The target is a bacterial DUF1573 domain-containing protein.

Target sequence: MKKVFWLASIVFIAAVGCNTASTETEEVSTDLVNNPNSASEDNAEDAENLPKIEFEETVIDFGEISQGEKVKQRFRFKNTGKSNLIISNASGSCGCTVPLWPKQPIKPGQEGEIEVVFNSNGKQGRVHNTVTLIANTMPNKTVVALKGDVIVPNK

Starting minibinder: SERERKMREYFRKVMRLRPGQDEEMVRILREFREDFGEDMEEMYTELYQRLLREAPDDEEMQRVLLRFHRLYERMQNQ

In silico complex, binder last:
């Protein structure tokens, strides 16, 4: 199914808007469509034919672990768009690495996964680590997260 | 190496593209296919990944790259 609402970004001009902005209704910020005006039919068609990354879960809670342990979690996704998905980078915040992510194009309808490893060495308490993918999606960045608690074993 | 030198040349050619340059995009893609032959798909994937990493926050370049990729897919389906 498609979101045909790309023109919604009449943001502005009216921006004088600094005071008349109808923010809530306009800023869906998650739209794939180019806000300013992809007036060209080709631009709208390009947006409709984008690859799309749909993760089964965008946040995984690994529960409690003892400091020094490593957590290995897989974020599974599907390309629900209409063109090949190409991932160019996958990186994690401090303490997280992404040793495995698909290097080959992912066809429409195909599934993939990234493997995220969190090393709790030197960490304690509640953690919330992010993993950022760079891909040929709009926007190019997709973020998923690991969260959980690291307890110190000497207690 | 000669392959890496060619990849850098194509990287620069694509980075100079602007929206609406379909004919130039197609020309670049045809040259790329001639240069890499049987390795076209592998080398294109590598090129495209480099381009995506270079400008992750540049909306204009993102649109250019999406169009470039669509033209690539059309060419490969001929």
């Amino acid at each position: 199914m498609k979101k045909v609402f790309w023109l919604a970004s009449i943001v502005f001009i009216a921006a004088v808007g600094c005071n008349t902005a109808s923010t809530e209704t306009e800023e869906v910020s998650t739209d794939l469509v180019n806000n300013p005006n992809s007036a060209s039919e080709d631009n709208a068609e390009d947006a409709e034919n984008l690859p799309k990354i749909e993760f089964e879960e965008t946040v995984i809670d690994f529960g409690e672990i003892s400091q020094g342990e490593k957590v290995k979690q897989r974020f599974r996704f599907k390309n629900t768009g209409k063109s090949n998905l190409i991932i160019s980078n996958a990186s994690g915040s401090c303490g997280c690495t992404v040793p495995l992510w698909p290097k080959q194009p992912i066809k429409p309808g195909q599934e993939g996964e990234i493997e995220v490893v969190f090393n709790s060495n030197g960490k304690q308490g509640r953690v919330h680590n992010t993993v950022t993918l760079i891909a040929n999606t709009m926007p190019n960045k997709t973020v998923v997260a690991l969260k959980g608690d690291v307890i110190v074993p000497n207690k | 190496s000669e392959r890496e030198r060619k990849m850098r040349e194509y990287f620069r050619k694509v980075m100079r593209l602007r929206p609406g340059q379909d004919e130039e995009m197609v020309r670049i893609l045809r040259e790329f296919r001639e240069d890499f032959g049987e390795d076209m798909e592998e080398m294109y994937t590598e090129l495209y990944q480099r381009l995506l990493r270079e400008a992750p926050d540049d909306e204009e370049m993102q649109r250019v790259l999406l169009r470039f990729h669509r033209l690539y897919e059309r060419m490969q389906n001929q």

All structures and binding changes here are computed predictions, not measurements.

## Variant 1

Binder arginine 53 goes to phenylalanine and arginine 67 to glutamine. Arg53, on helix 3, touches target Ser88 and Asn89; Arg67, on helix 4, salt-bridges target Asp42 and Asp46. Carrying both mutations, the binder is predicted to be weaker than the starting design, which remains the template. No reliable pose emerges, and either loss could be responsible.

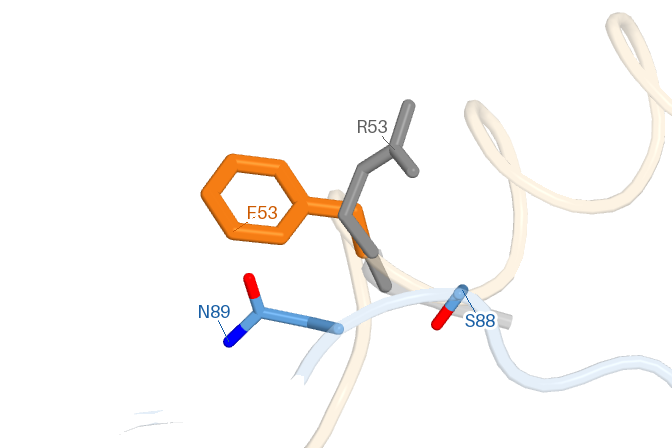
Arginine 53 to phenylalanine near target Ser88 and Asn89, with the old side chain gray, the new one orange and target residues blue. Only one of the repeated predictions is pictured each time, with dashes for its possible hydrogen bonds; some don't hold up in repeat predictions, and the text doesn't count them.

## Variant 2

Leucine 52 goes to tyrosine and leucine 66 to glutamate. Leu52 rests against target Ser88, Ala135 and Asn136, and Leu66 against target Leu50, Asn136 and Met138. The predicted verdict is destabilizing for binding. The placement is uncertain, but extra bulk or a charge on this partly greasy surface could be costly.

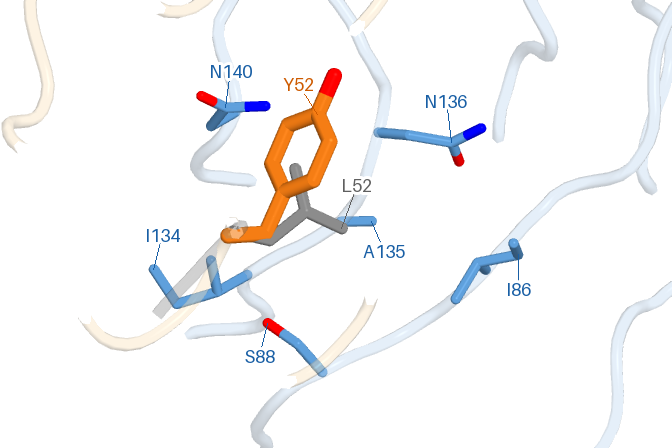
Leucine 52 to tyrosine near target Ser88, Ala135 and Asn136.

## Variant 3

Glutamine 62, which touches target Met138 and hydrogen-bonds to target Asn140 from helix 4, goes to leucine. The takeaway is that predicted binding improves greatly, making this the template. Leu62 keeps both neighbors without the hydrogen bond, so nonpolar packing here probably outweighs a polar contact.

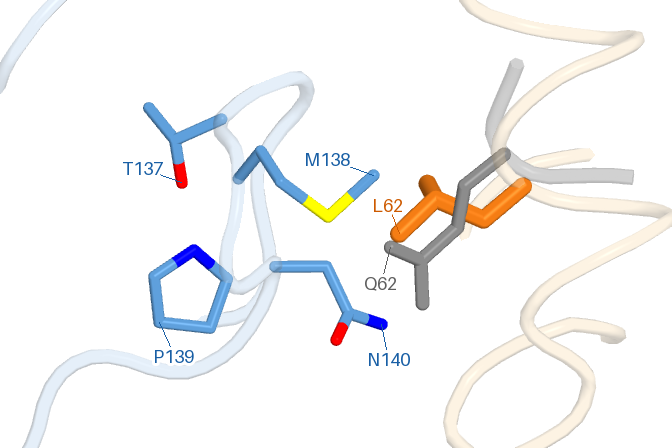
Glutamine 62 to leucine near target Met138 and Asn140.

## Variant 4

Aspartate 57, a loop residue salt-bridged to target Lys141, goes to tryptophan. Glutamate 73, hydrogen-bonded to the backbone of target Asn84, goes to leucine. These mutations strongly disfavor binding in the model. No dependable pose results, perhaps because neither replacement can make the original polar contact.

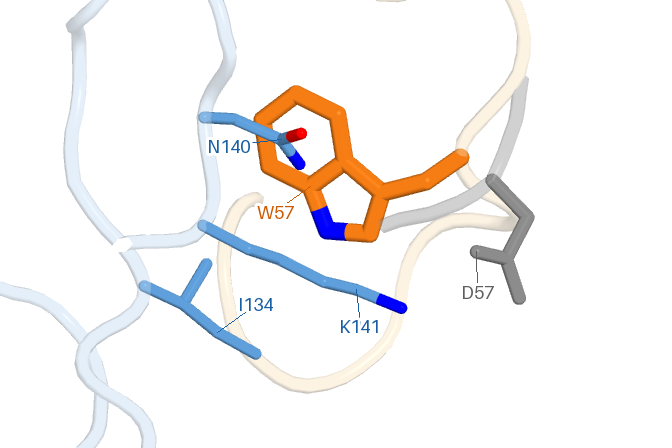
Aspartate 57 to tryptophan near target Lys141.

## Variant 5

Threonine 45, against target Pro105, goes to tryptophan, and arginine 67, paired with target Asp42 and Asp46, goes to lysine. With these, the binder is expected to be far weaker than the template. The geometry is unresolved: tryptophan may be too large, or lysine may keep the charge without arginine's reach.

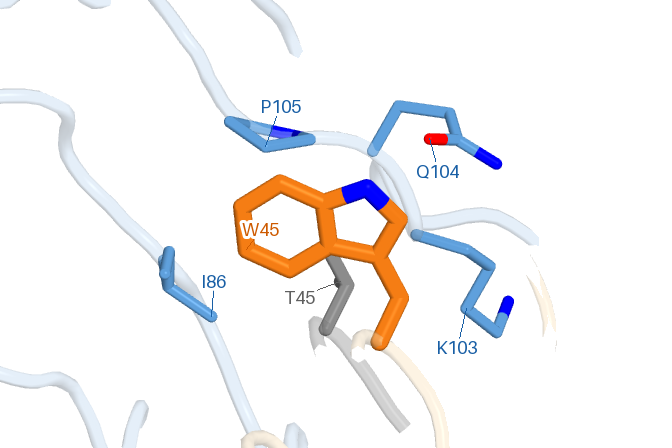
Threonine 45 to tryptophan near target Pro105.

## Variant 6

Proline 56, whose backbone hydrogen-bonds to target Asn140, goes to glutamate, and leucine 62, against target Met138 and Asn140, goes to asparagine. The computed verdict is strongly destabilizing for binding. No convincing complex forms; a looser loop and lost nonpolar packing are both plausible causes.

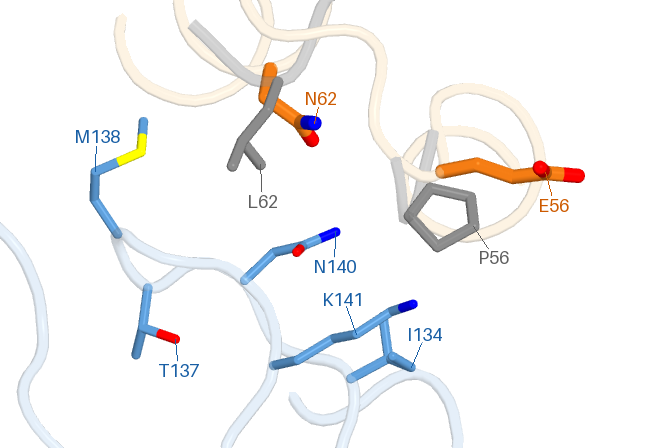
Proline 56 to glutamate and leucine 62 to asparagine near target Met138 and Asn140.

## Variant 7

Arginine 67 alone goes to methionine, at the salt bridges with target Asp42 and Asp46. Predicted binding deteriorates sharply, leaving no trustworthy pose. Methionine is long and flexible but neutral, which suggests these target acids need a positive partner.

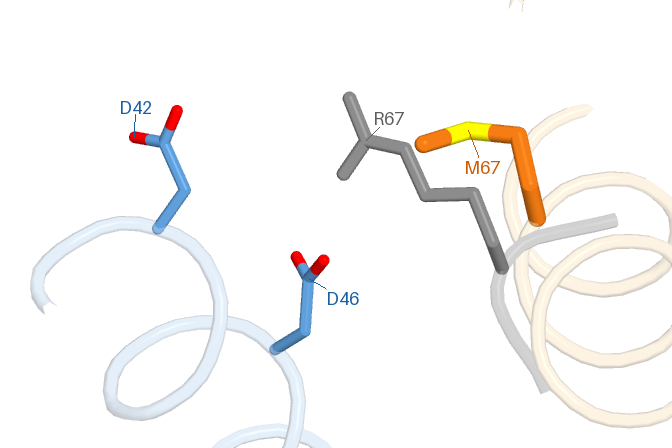
Arginine 67 to methionine near target Asp42 and Asp46.

## Variant 8

Leucine 66, against target Leu50 and Asn136, goes to valine, while arginine 67, facing the same target aspartates, goes to lysine. The pair heavily disfavors predicted binding. The model cannot place the binder reliably; both side chains are shorter, and either might fall short of its partners.

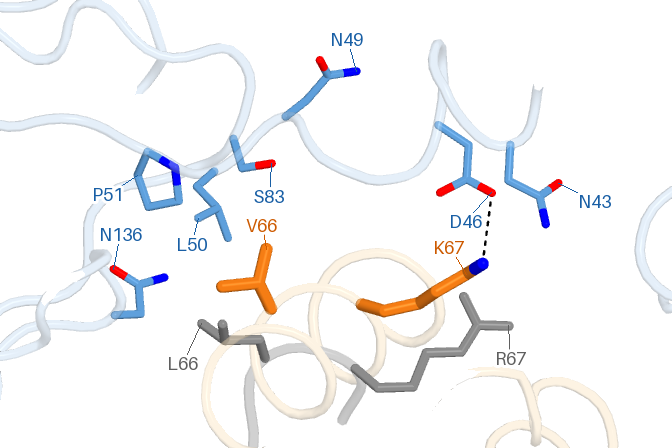
Leucine 66 to valine and arginine 67 to lysine near target Asp46, Leu50 and Asn136.

## Variant 9

Aspartate 57, paired with target Lys141, goes to phenylalanine. Arginine 70, which salt-bridges target Glu45 and Asp46 and touches target Asn49, goes to tyrosine. Carrying both, the binder is predicted to be much weaker than the template. With no settled pose, the cost of the lost charges cannot be separated from that of the added rings.

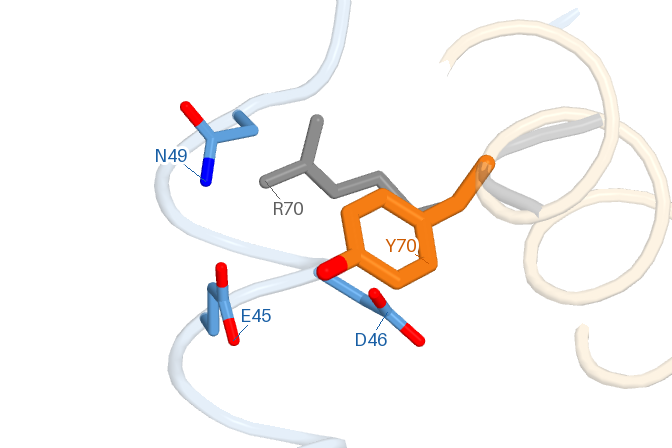
Arginine 70 to tyrosine near target Glu45, Asp46 and Asn49.

## Variant 10

Arginine 67, bridging target Asp42 and Asp46, goes to leucine, and glutamate 73, bonded to target Asn84, goes to alanine. The modelled effect on binding is severely destabilizing, with no credible pose. Given variant 7, losing the charge at 67 could be enough.

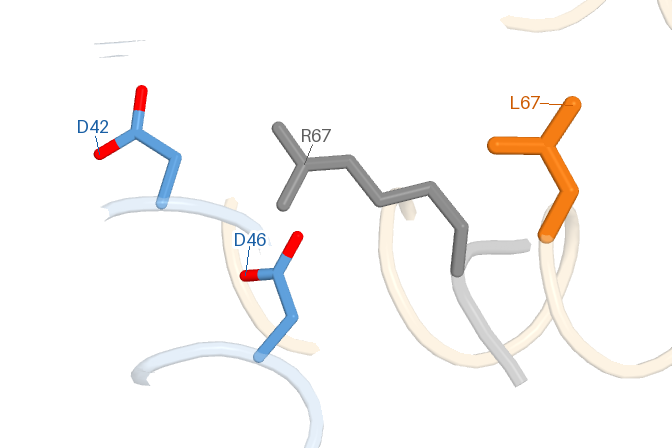
Arginine 67 to leucine near target Asp42 and Asp46.

## Variant 11

Arginine 70, lying along target Glu45, Asp46 and Asn49, goes to threonine. The upshot is a steep decline in predicted binding and an uncertain pose. Threonine probably gives up the salt bridges without offering enough packing in return, and it suits helices poorly.

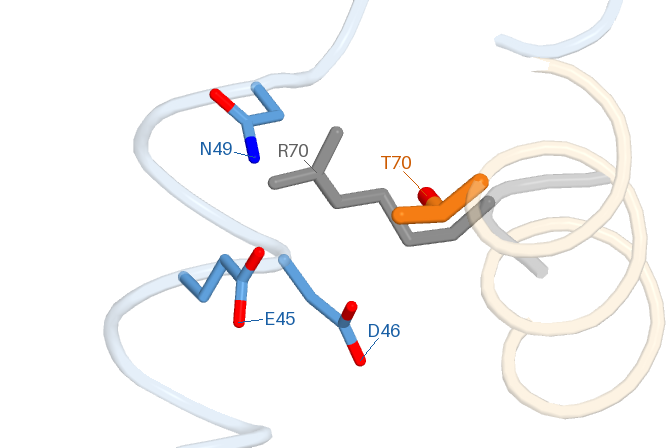
Arginine 70 to threonine near target Glu45, Asp46 and Asn49.

## Variant 12

Leucine 66, in contact with target Leu50 and Asn136, goes to phenylalanine. This mutation strongly disfavors binding in the prediction. No reliable pose shows why, though the ring may be hard to accommodate among this template's side chains.

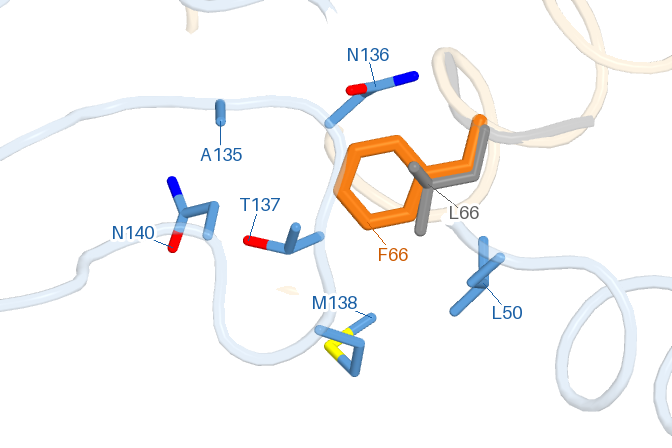
Leucine 66 to phenylalanine near target Leu50, Asn136 and Met138.

## Variant 13

Aspartate 57, the partner of target Lys141, goes to glutamine. The resulting binder is expected to be far weaker than the template, and its placement is unclear. Even a polar replacement does poorly, pointing to a need for the negative charge or aspartate's short shape.

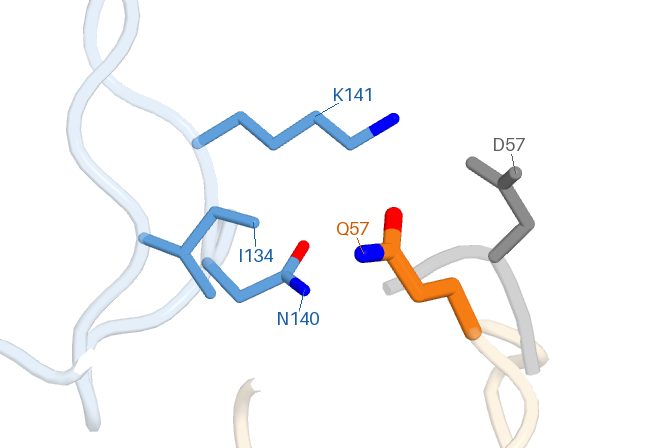
Aspartate 57 to glutamine near target Lys141.

## Variant 14

Histidine 69, which only grazes target Asn84, Ile86 and Asn136, goes to aspartate. The predicted verdict is destabilizing for binding. Asp69 still brushes target Asn84 and Ile86, but contacts shift elsewhere. Binder Leu52 and Leu66 gain packing, while binder Thr45, Gln49 and Glu73 lose contacts with target Pro105, Ile86 and Asn84, respectively. The new charge may nudge the binder into a poorer seat.

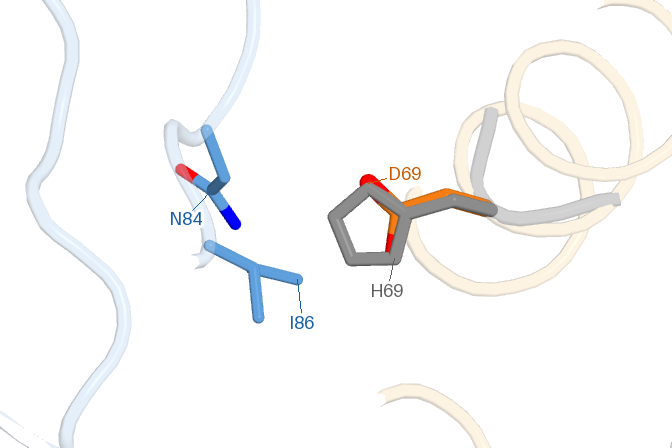
Histidine 69 to aspartate near target Asn84 and Ile86.

## Variant 15

Arginine 70, salt-bridged to target Glu45 and Asp46, goes to leucine, and asparagine 77, with no lasting target contact, goes to alanine. Predicted binding improves markedly, and this becomes the template.

Leu70 lies against target Asp46, Asn49 and Leu50, while Ala77 makes no steady contact. Binder His69 now hydrogen-bonds to the backbone of target Asn84, and binder Glu73 meets target Ser83. Binder Arg67 and Arg74 lose their bridges to target Asp42 and Glu45, respectively. Nonpolar packing may more than repay the lost salt bridges, though alanine could also help by stabilizing the helix.

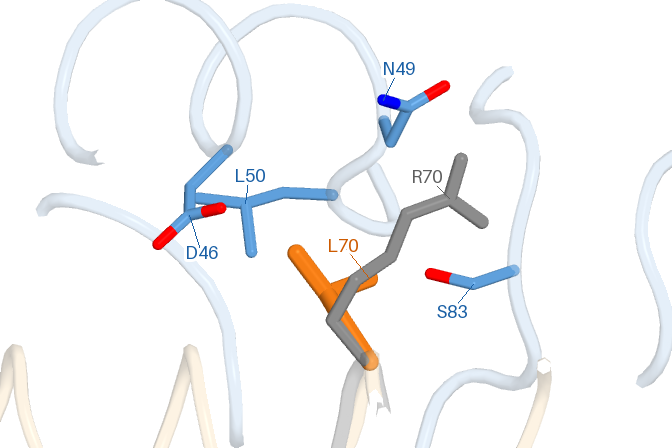
Arginine 70 to leucine near target Asp46, Asn49 and Leu50.

## Variant 16

Tyrosine 48, against target Ile86 and Asn136, goes to arginine, and arginine 53, bonded to the backbone of target Ser88, goes to glutamate. Together they greatly disfavor predicted binding. No firm pose emerges; a charge beside target Ile86 is a plausible problem, but neither mutation is tested alone.

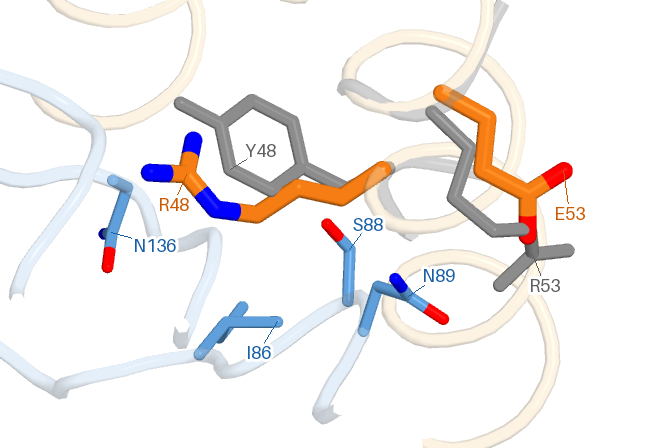
Tyrosine 48 to arginine and arginine 53 to glutamate near target Ile86, Ser88 and Asn136.

## Variant 17

Arginine 67, now bridging only target Asp46, goes to tyrosine. Carrying it, the binder is predicted to be much weaker than the template. Tyr67 touches target Asp46 without a salt bridge, and binder His69 loses its hydrogen bond. Packing apparently cannot replace the charge here.

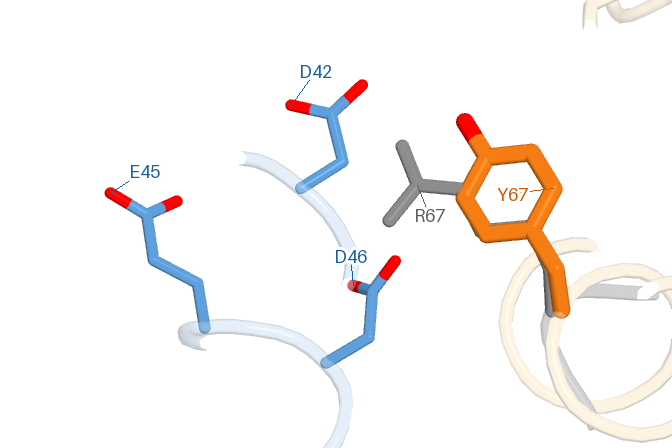
Arginine 67 to tyrosine near target Asp46.

## Variant 18

Arginine 53, at target Ser88, goes to glutamate, and leucine 66, against target Leu50, Asn136 and Met138, goes to phenylalanine. The computed verdict is stabilizing for binding, so both are kept.

Glu53 hydrogen-bonds to target Ser88 and touches target Asn89, while Phe66 keeps leucine's partners and adds target Thr137. Both mutations appeared in weaker variants, so context seems to matter. Leu70 may help accommodate the ring, but the gain cannot be assigned to either mutation.

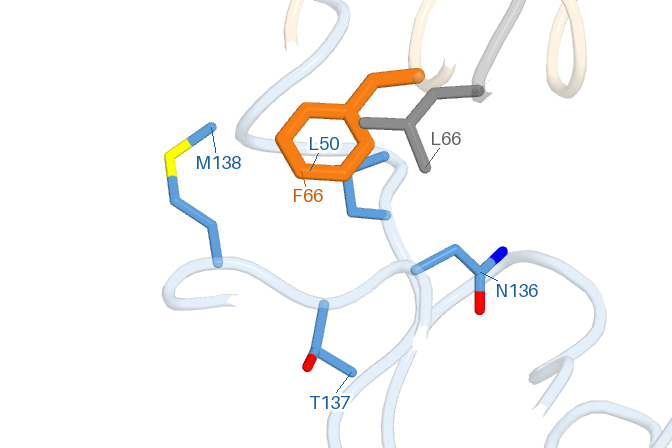
Leucine 66 to phenylalanine near target Leu50, Asn136, Thr137 and Met138.

## What the predictions favor

Variant 18 is the best overall, with a confidently modelled interface and far stronger predicted binding than the start. It carries Glu53, Leu62, Phe66, Leu70 and Ala77.

Final sequence: SERERKMREYFRKVMRLRPGQDEEMVRILREFREDFGEDMEEMYTELYQRLLEEAPDDEEMLRVLFRFHLLYERMQAQ

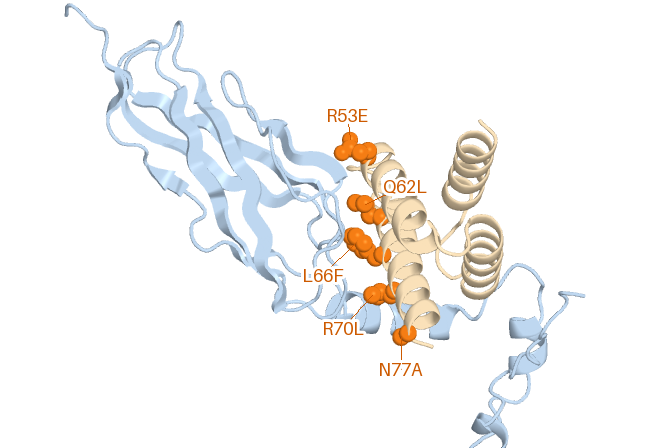
The final complex, with the target pale blue, the binder pale orange and side chains that differ from the start as orange spheres.

The predictions favor a nonpolar face on binder helix 4: leucine at 62 against target Asn140, and Phe66 with Leu70 around target Leu50. On helix 3, binder Tyr48, Gln49 and Leu52 cover the region around target Ile86, Ser88 and Asn136, with Glu53 hydrogen-bonding to target Ser88.

Polar contacts complete the interface. The model prefers binder Arg67 against target Asp46, binder Asp57 against target Lys141, and binder His69 and Glu73 bonding to the backbone of target Asn84. Avoid neutral replacements at 57 and 67, aspartate at 69 and threonine at 70, and treat phenylalanine at 66 as favorable only in a suitable background.